# Shaping a minibinder against SsrA-binding protein

An arginine on a helix of SsrA-binding protein from Chloroflexota marked the middle of this binding site, offering both a positive charge and a long hydrocarbon stem. Two phenylalanines lay nearby. Facing them was a 69-residue minibinder with two helices. All structures and binding effects described here came from computation, not from measurement.

Target sequence: MNKSKIIATNRKARFEYFLSDSYEAGIVLLGTEIKAIREGKVNITESYVSSHMNEIWLNNCHIGPYSAASINNHDSTRPKKLLLHKEQIAKLSSSSKMSGYTLIAVKMYLKSHRIKVQISVAKGKKLHDKRRSIKEKDQNREMRRRILRDV

Starting binder: DQDELEKRLDELDKEFNRKFKGIDKLIKKSGGKEDLKELKKLRDKFKKMFEKRFKALEERIKKEFKKDQ

A model of the two together, with the target as the first chain:
């Protein structure tokens, strides 16, 4: 069993979505991006995954500059191609087109000395009311804590 | 220890999902507008609490990764 080391997690993926079918993807990176990721300079929380022309892309994944590569550094949010088998791409593309479903990056990790990304099919949790619902800031915070203490 | 932190993250995710589904069922069963209002307020407080816990674990995982590098 290959042991992995988590580089970054996406707390919004777990908080805002019910996650299902997960896939391990490779990722096409520039040399400066690889080095910056090894320095821990990566944030996937605001990223999103898109399917386009039978390719799966990780967008808005922030990779900070590599300290030793001043002029020749990468663009911090360059779109990054994900590496998956054709069958997996077809499944992900099909799932992403279903109403209420999207694709999301759950974590980035090292496995066998390579950088991998876990992609999941995600269905949104309805955590907020519509704009027309009553805007409520409630002075009864203490009573609420007592009622849902164990929730 | 990254393995322990990952386990704790998975456990937190399962707990959050179970409790979120429970609260959502209570909201769907609510018949009165005042009860619904209170349940939605409590749901918002619940999500904020768990978001803080997720963020704390995420930051510890990141620190452990940098420490091993």
């Amino acid at each position: 069993m290959n042991k992995s080391k988590i580089i970054a997690t996406n707390r919004k993926a777990r908080f805002e979505y019910f996650l299902s079918d997960s896939y391990e993807a490779g990722i096409v990176l520039l040399g400066t991006e690889i080095k910056a990721i090894r320095e821990g300079k990566v944030n996937i929380t605001e990223s999103y995954v898109s399917s386009h022309m039978n390719e799966i892309w990780l967008n808005n994944c922030h990779i900070g500059p590599y300290s030793a590569a001043s002029i020749n550094n990468h663009d911090s949010t360059r779109p990054k191609k994900l590496l998956l088998h054709k069958e997996q791409i077809a499944k992900l593309s099909s799932s992403s087109k279903m109403s209420g479903y999207t694709l999301i990056a759950v974590k980035m990790y090292l496995k066998s000395h390579r950088i991998k990304v876990q992609i999941s099919v995600a269905k949104g949790k309805k955590l907020h009311d519509k704009r027309r619902s009553i805007k409520e800031k409630d002075q009864n915070r203490e009573m609420r804590r007592r009622i849902l203490r164990d929730v | 220890d990254q393995d322990e932190l990952e386990k704790r993250l998975d456990e937190l995710d399962k707990e959050f999902n179970r409790k979120f589904k429970g609260i959502d069922k209570l909201i769907k069963k609510s018949g009165g507008k005042e009860d619904l209002k209170e349940l939605k307020k409590l749901r918002d407080k619940f999500k904020k609490m768990f978001e803080k816990r997720f963020k704390a674990l995420e930051e510890r995982i990141k620190k452990e990764f940098k420490k091993d590098q």

The binder's first helix ran from target Ile6 past Arg14, Phe15 and Phe18 to Lys125, and its second returned past target Phe15, Arg11 and Thr9. Each variant was made from, and compared with, the best design so far, called the working design. All changes were in the binder.

## 1. L9P and E38F

Binder Leu9, in the first helix, rested against target Arg14, while Glu38, in the second, grazed target Arg144. The changes were expected to hurt greatly, and no reliable binding arrangement emerged. Proline lacks a backbone hydrogen-bond donor and probably disturbed the helix.

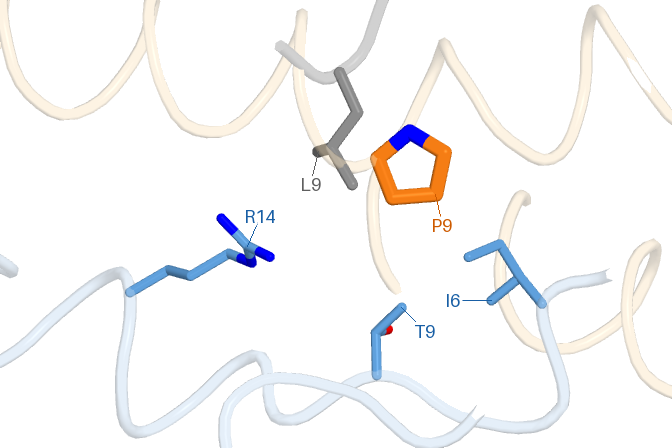
L9P near target Ile6, Thr9 and Arg14, with the old side chain gray, the new one orange and target residues blue. Here and below, any dashes link polar atoms that lie close in one sampled model; the text counts only contacts that most of the models share.

## 2. K41I and F54Q

On the second helix, Lys41 had no lasting partner, whereas Phe54 leaned on target Arg14. This pair was expected to hurt badly, leaving the binder's placement uncertain. A polar amide may have suited the arginine's stem poorly, though K41I could also have contributed.

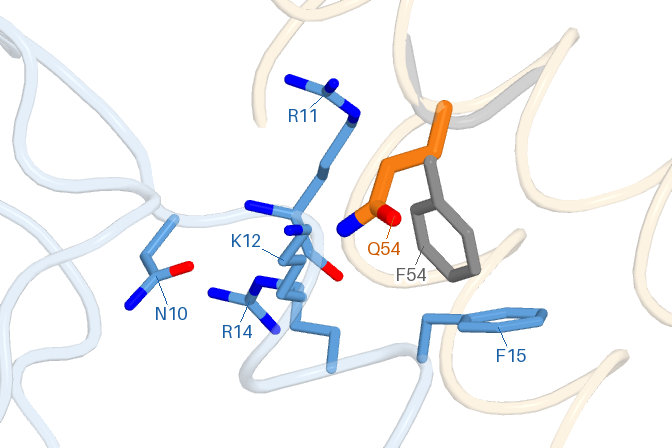
F54Q, overlaid on the earlier pose, near target Arg11, Arg14 and Phe15.

## 3. D13E and F20Y

In the first helix, Asp13 touched target Arg14, and Phe20 lay against target Phe18, Lys125 and Leu127. Together the changes were expected to help greatly, and this variant became the working design.

Glu13 added a salt bridge to target Arg14, plausibly because its extra methylene brought the charge within reach. Tyr20 kept target Phe18 and Lys125 but left Leu127. Elsewhere, binder Ile61 gained target Thr9, and binder Asp3 lost its bridge to target Lys3. Neither change was tested alone.

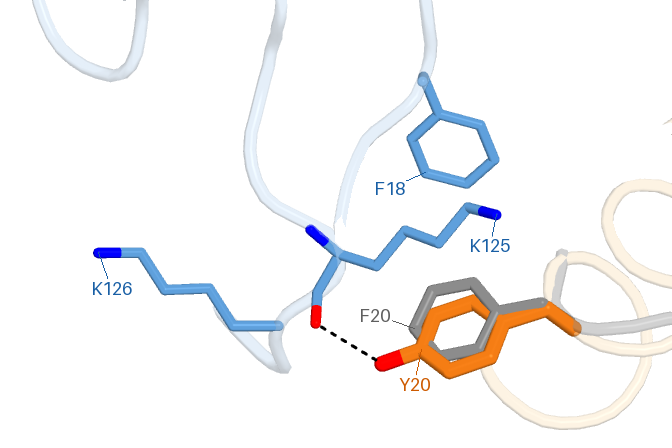
F20Y beside target Phe18, Lys125 and Lys126, with the old binder overlaid on the new pose.

## 4. D35A, E38Y and I61K

Along the second helix, Asp35 had no regular contact, Glu38 now formed a salt bridge with target Arg144, and Ile61 covered target Ile6 and Thr9. The trio was expected to hurt severely. No dependable complex was predicted, perhaps because a charge pair vanished while lysine brought charge to a largely nonpolar contact.

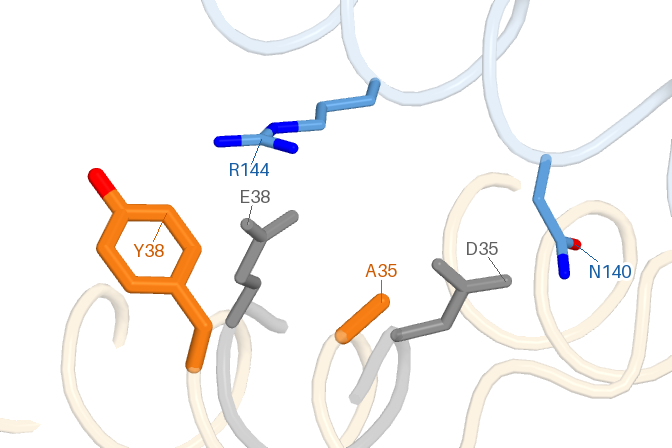
E38Y and D35A, overlaid on the earlier pose, near target Asn140 and Arg144.

## 5. L42F and F54A

Binder Leu42 met target Leu148, and Phe54 spanned target Arg14 and Phe15. Little difference was expected, so the working design stayed. Phe42 found no stable partner, Ala54 sat against target Arg11 and Phe15, and binder Phe50 also reached Phe15, possibly compensating for the missing ring.

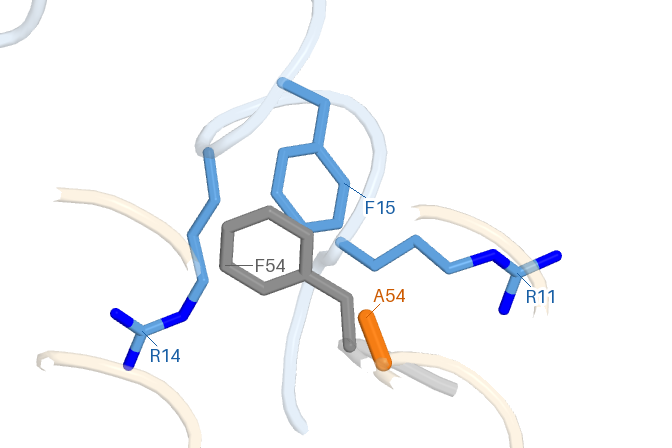
F54A beside target Arg11, Arg14 and Phe15.

## 6. L9Y and I61M

This variant altered Leu9, against target Arg14, and Ile61, against target Ile6 and Thr9. It was expected to hurt greatly, and the binder could not be placed reliably. A bulky ring or a longer, flexible methionine may have fitted worse than the compact originals.

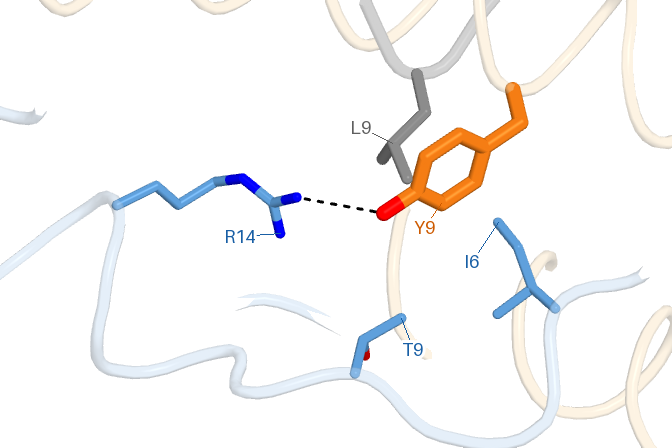
L9Y near target Ile6, Thr9 and Arg14.

## 7. F54L and I61V

Two nonpolar side chains shrank: Phe54, on target Arg14 and Phe15, and Ile61, on target Ile6 and Thr9. The combination was expected to hurt badly and yielded no trustworthy structure. Since alanine had been tolerated at position 54, shortening Ile61 was the likelier cause.

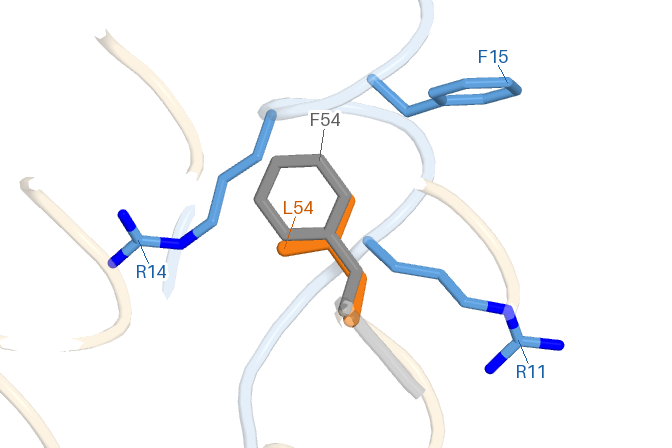
F54L near target Arg11, Arg14 and Phe15.

## 8. Y20Q, E51S and E58L

Binder Tyr20 contacted target Phe18 and Lys125, and Glu51 touched target Phe15. Glu58 hydrogen-bonded to target Thr9 and the backbone of Arg11, and also paired with that arginine's charge. Replacing all three was expected to hurt severely. The interface was unresolved, but leucine could not have made those polar bonds, and losing the ring may have added to the cost.

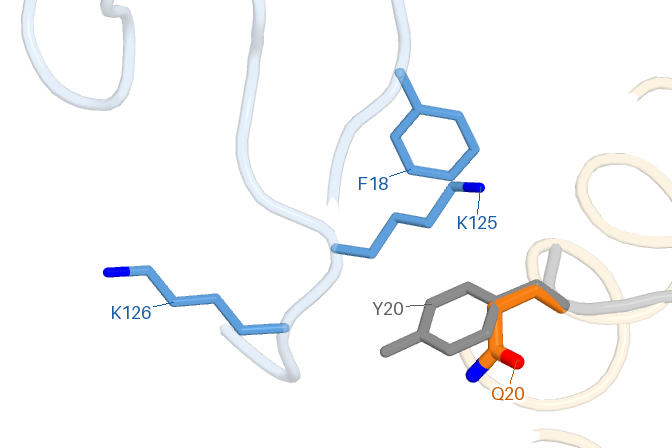
Y20Q, overlaid on the earlier pose, near target Phe18, Lys125 and Lys126.

## 9. L9R, K29P and G31Y

Binder Leu9 adjoined target Arg14, Lys29 brushed target Ser133, Glu136 and Asn140, and Gly31, in the connecting loop, had no steady partner. These changes were expected to hurt greatly, with no clear docking predicted. Repulsion between arginines, proline within a helix and a stiffer loop were all plausible causes.

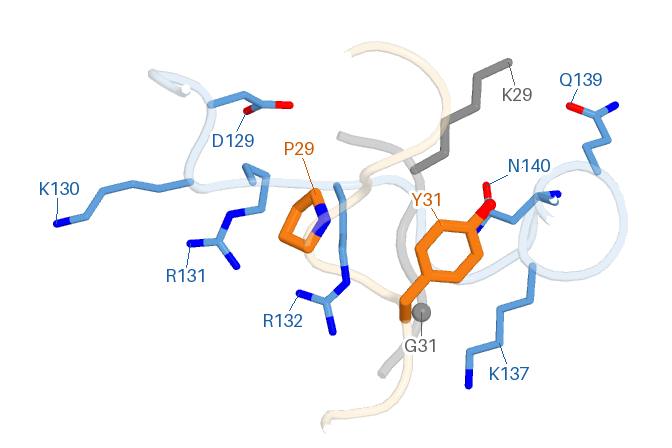
G31Y and K29P, overlaid on the earlier pose, near target Asp129 to Arg132 and Asn140.

## 10. I23Q and R43I

Ile23, in the first helix, lay on target Ile147, while Arg43, in the second, just reached target Leu127. The variant was expected neither to help nor to hurt and was set aside. Both contacts disappeared, and binder Asp3 regained its bridge to target Lys3. These outlying contacts apparently mattered little.

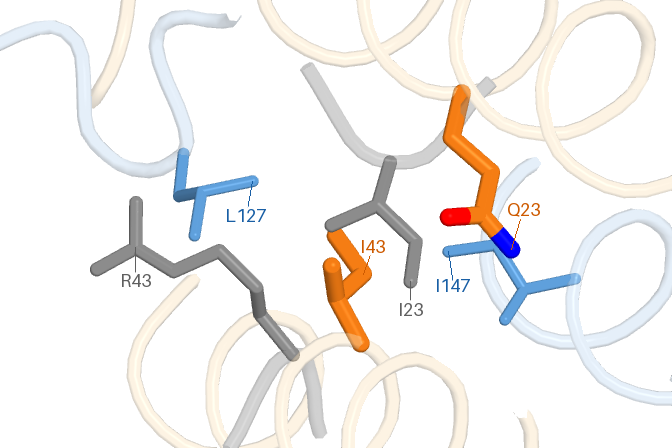
R43I and I23Q near target Leu127 and Ile147.

## 11. L9V and D35Q

Binder Leu9 bordered target Arg14, and Asp35 lacked a consistent contact. Expected binding stayed about level, and the working design stood. Val9 still met the arginine, suggesting that a smaller aliphatic group sufficed. Gln35 skimmed target Glu136, Gln139, Asn140 and Met143, while binder Asp68 lost a salt bridge to target Lys5.

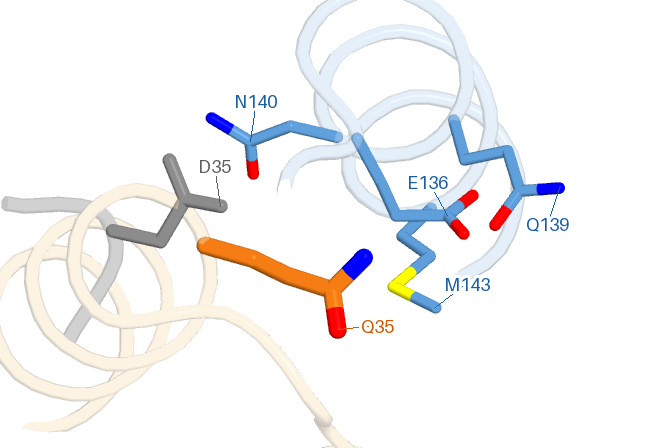
D35Q near target Glu136, Gln139, Asn140 and Met143.

## 12. K28S and D35G

Near the binder's turn, Lys28 lightly touched target Ser133, and Asp35 had no fixed partner. No appreciable effect was expected, and neither change was kept. The binder shifted, but neither new residue engaged the target steadily, consistent with positions outside the main interface.

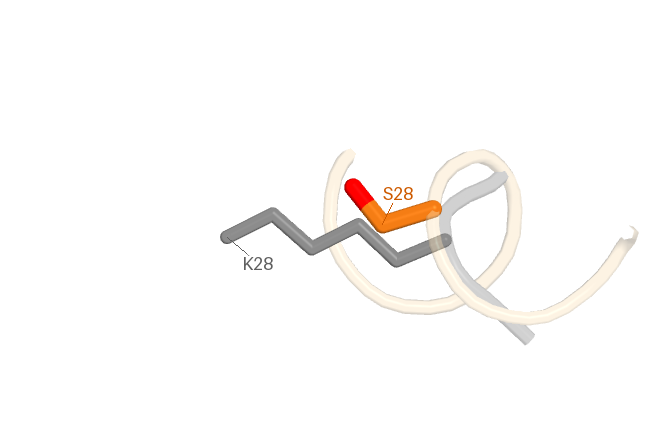
K28S, with the old binder overlaid on the new pose and no target residue close enough to draw.

## 13. K29R and F54Y

Binder Lys29 grazed target Ser133, Glu136 and Asn140, and Phe54 covered target Arg14 and Phe15. The pair was expected to hurt.

Arg29 made a backbone hydrogen bond with target Asn140. Tyr54 kept the old partners, added target Arg11 and hydrogen-bonded to Arg14, while binder Phe50 reached target Phe15. However, binder Leu9 lost target Arg14 and binder Ile61 lost target Thr9, losses that may have outweighed the new bonds.

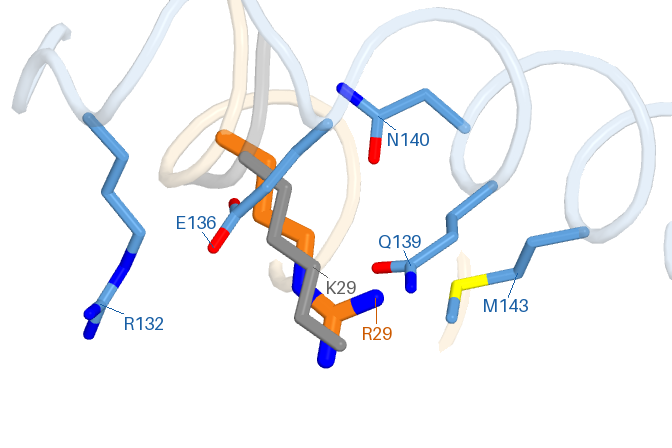
K29R near target Arg132, Glu136 and Asn140.

## 14. Q2R and E13F

Binder Gln2 hydrogen-bonded to the backbone of target Ile6, and Glu13 held the salt bridge to target Arg14. Changing both was expected to hurt badly, and the predicted arrangement became unreliable. Removing an acid and adding a base probably suited this positively charged surface poorly.

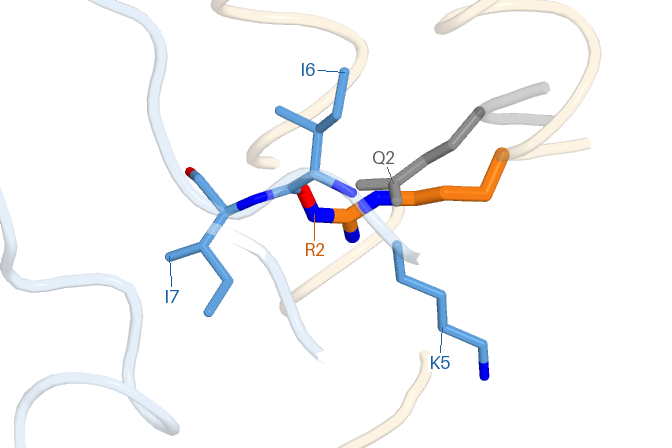
Q2R beside target Lys5, Ile6 and Ile7.

## 15. L9T and E58Y

Binder Leu9 sat on target Arg14, while Glu58 bonded to target Thr9 and Arg11. The variant was expected to hurt greatly and gave no convincing complex. Tyrosine could not supply the acid's charge, and threonine, polar and less suited to helices, may have compounded the loss.

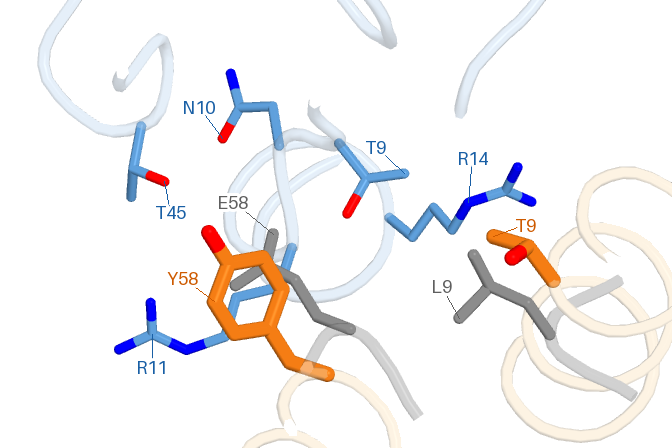
E58Y and L9T, overlaid on the earlier pose, near target Thr9, Arg11 and Arg14.

## 16. F16Y and E58D

Phe16, in the first helix, contacted target Phe15 and Lys125, and Glu58 held target Thr9 and Arg11. These changes were expected to help, and both entered the working design.

The binder shifted, with Tyr16 keeping the same partners. Asp58 retained the hydrogen bond to target Thr9 and still touched Arg11, but gave up the salt bridge and backbone bond. Binder Asp68 also left target Lys5. The contacts did not explain the gain.

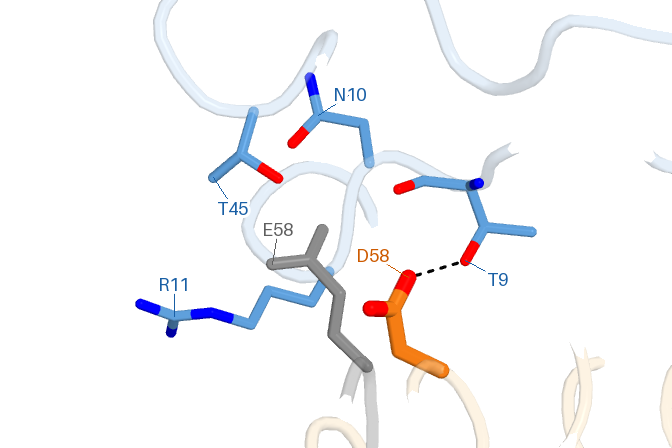
E58D beside target Thr9, Asn10 and Arg11.

## 17. Q2N, N17E and K47Q

Binder Gln2 bonded to the backbone of target Ile6, Asn17 touched target Phe18 and hydrogen-bonded to Lys125, and Lys47 lay on target Phe15. The set was expected to hurt severely.

Asn2 and Gln47 preserved the main contacts at their positions. Glu17 formed a salt bridge with target Lys125 but left Phe18, as did binder Lys21 in the shifted complex, and binder Ile61 lost target Thr9. The new charge pair seemingly could not repay the lost packing.

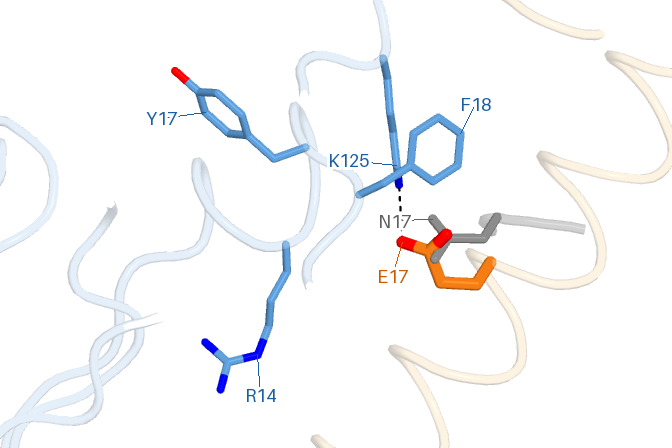
N17E near target Arg14, Tyr17, Phe18 and Lys125.

## 18. E6W, K47N and K66L

Glu6, early in the first helix, touched target Ile6 and formed a salt bridge with Lys107. On the second helix, Lys47 met target Phe15 and Lys66 met target Gly40. The combination was expected to help and became the working design.

Trp6 spread across target Ile6, Thr9, Arg14, Val106 and Lys107. Asn47 stayed on target Phe15, and Leu66 only brushed target Glu39 and Gly40. As the binder moved, its Lys62 gained a hydrogen bond to the backbone of target Gly40, and its Tyr20 lost one to that of target Lys125. The broad indole ring was a plausible source of the gain, though no variant isolated it.

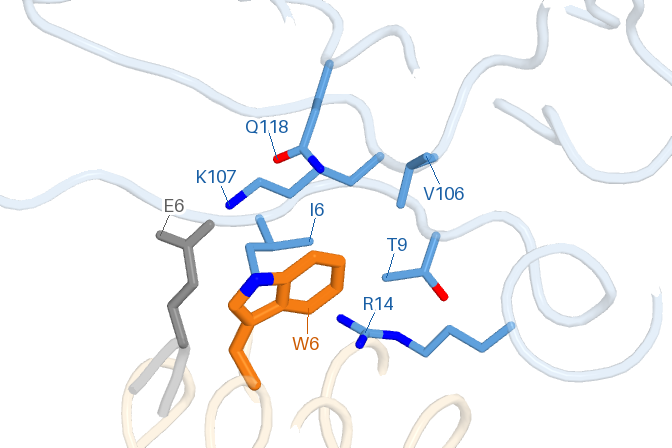
E6W among target Ile6, Thr9, Arg14, Val106 and Lys107.

## 19. L9F and I27V

In the first helix, Leu9 still rested on target Arg14, and Ile27 had no persistent target contact. The changes were expected to hurt and were dropped. Phe9 kept the arginine contact and added a backbone hydrogen bond, while the binder shifted. The larger ring may have displaced the helix, but the contacts gave no clear reason.

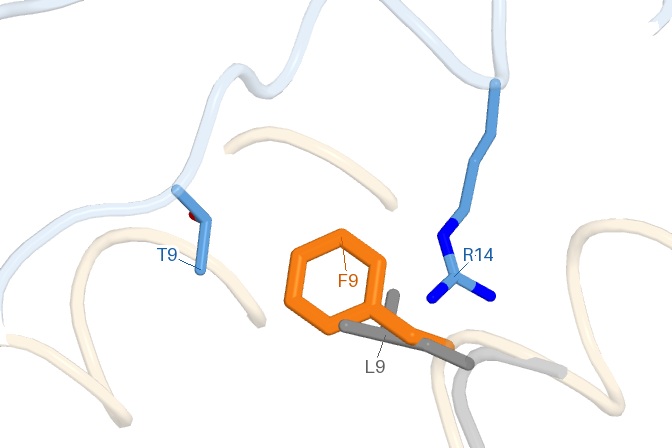
L9F beside target Thr9 and Arg14.

## What the target wanted

The best design overall was variant 18, carrying E6W, D13E, F16Y, F20Y, K47N, E58D and K66L. Together these were expected to help greatly relative to the start, and the interface was predicted with confidence.

Final binder: DQDELWKRLDELEKEYNRKYKGIDKLIKKSGGKEDLKELKKLRDKFNKMFEKRFKALDERIKKEFLKDQ

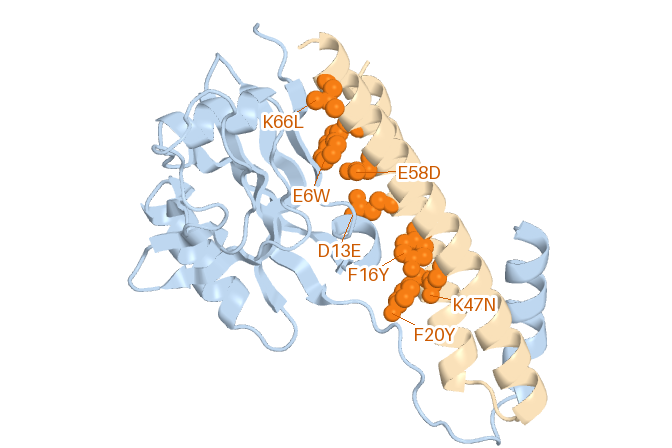
The final complex, with the target pale blue, the binder pale orange and side chains that differ from the start as orange spheres.

The predictions favored surrounding target Arg14 with both charge and packing: acids at binder positions 10 and 13, tryptophan at 6, and leucine or valine at 9. Binder Phe54 completed this group, although alanine was tolerated there in one variant.

Around target Phe15, Phe18 and Lys125, they favored tyrosines at binder positions 16 and 20 with a neutral asparagine at 17. Near target Ile6, Thr9 and Arg11, they favored glutamine at binder position 2 for its backbone hydrogen bond, an acid at 58 and isoleucine at 61. Binder positions 23, 28, 35, 42 and 43 each accepted a replacement with little expected effect.

Because changes always came in groups, the warnings remained inferences. The predictions argued against helical prolines, aromatic or polar residues at binder position 9, removing the acids at 13 or 58, replacing Ile61, and trading established packing for an extra polar bond.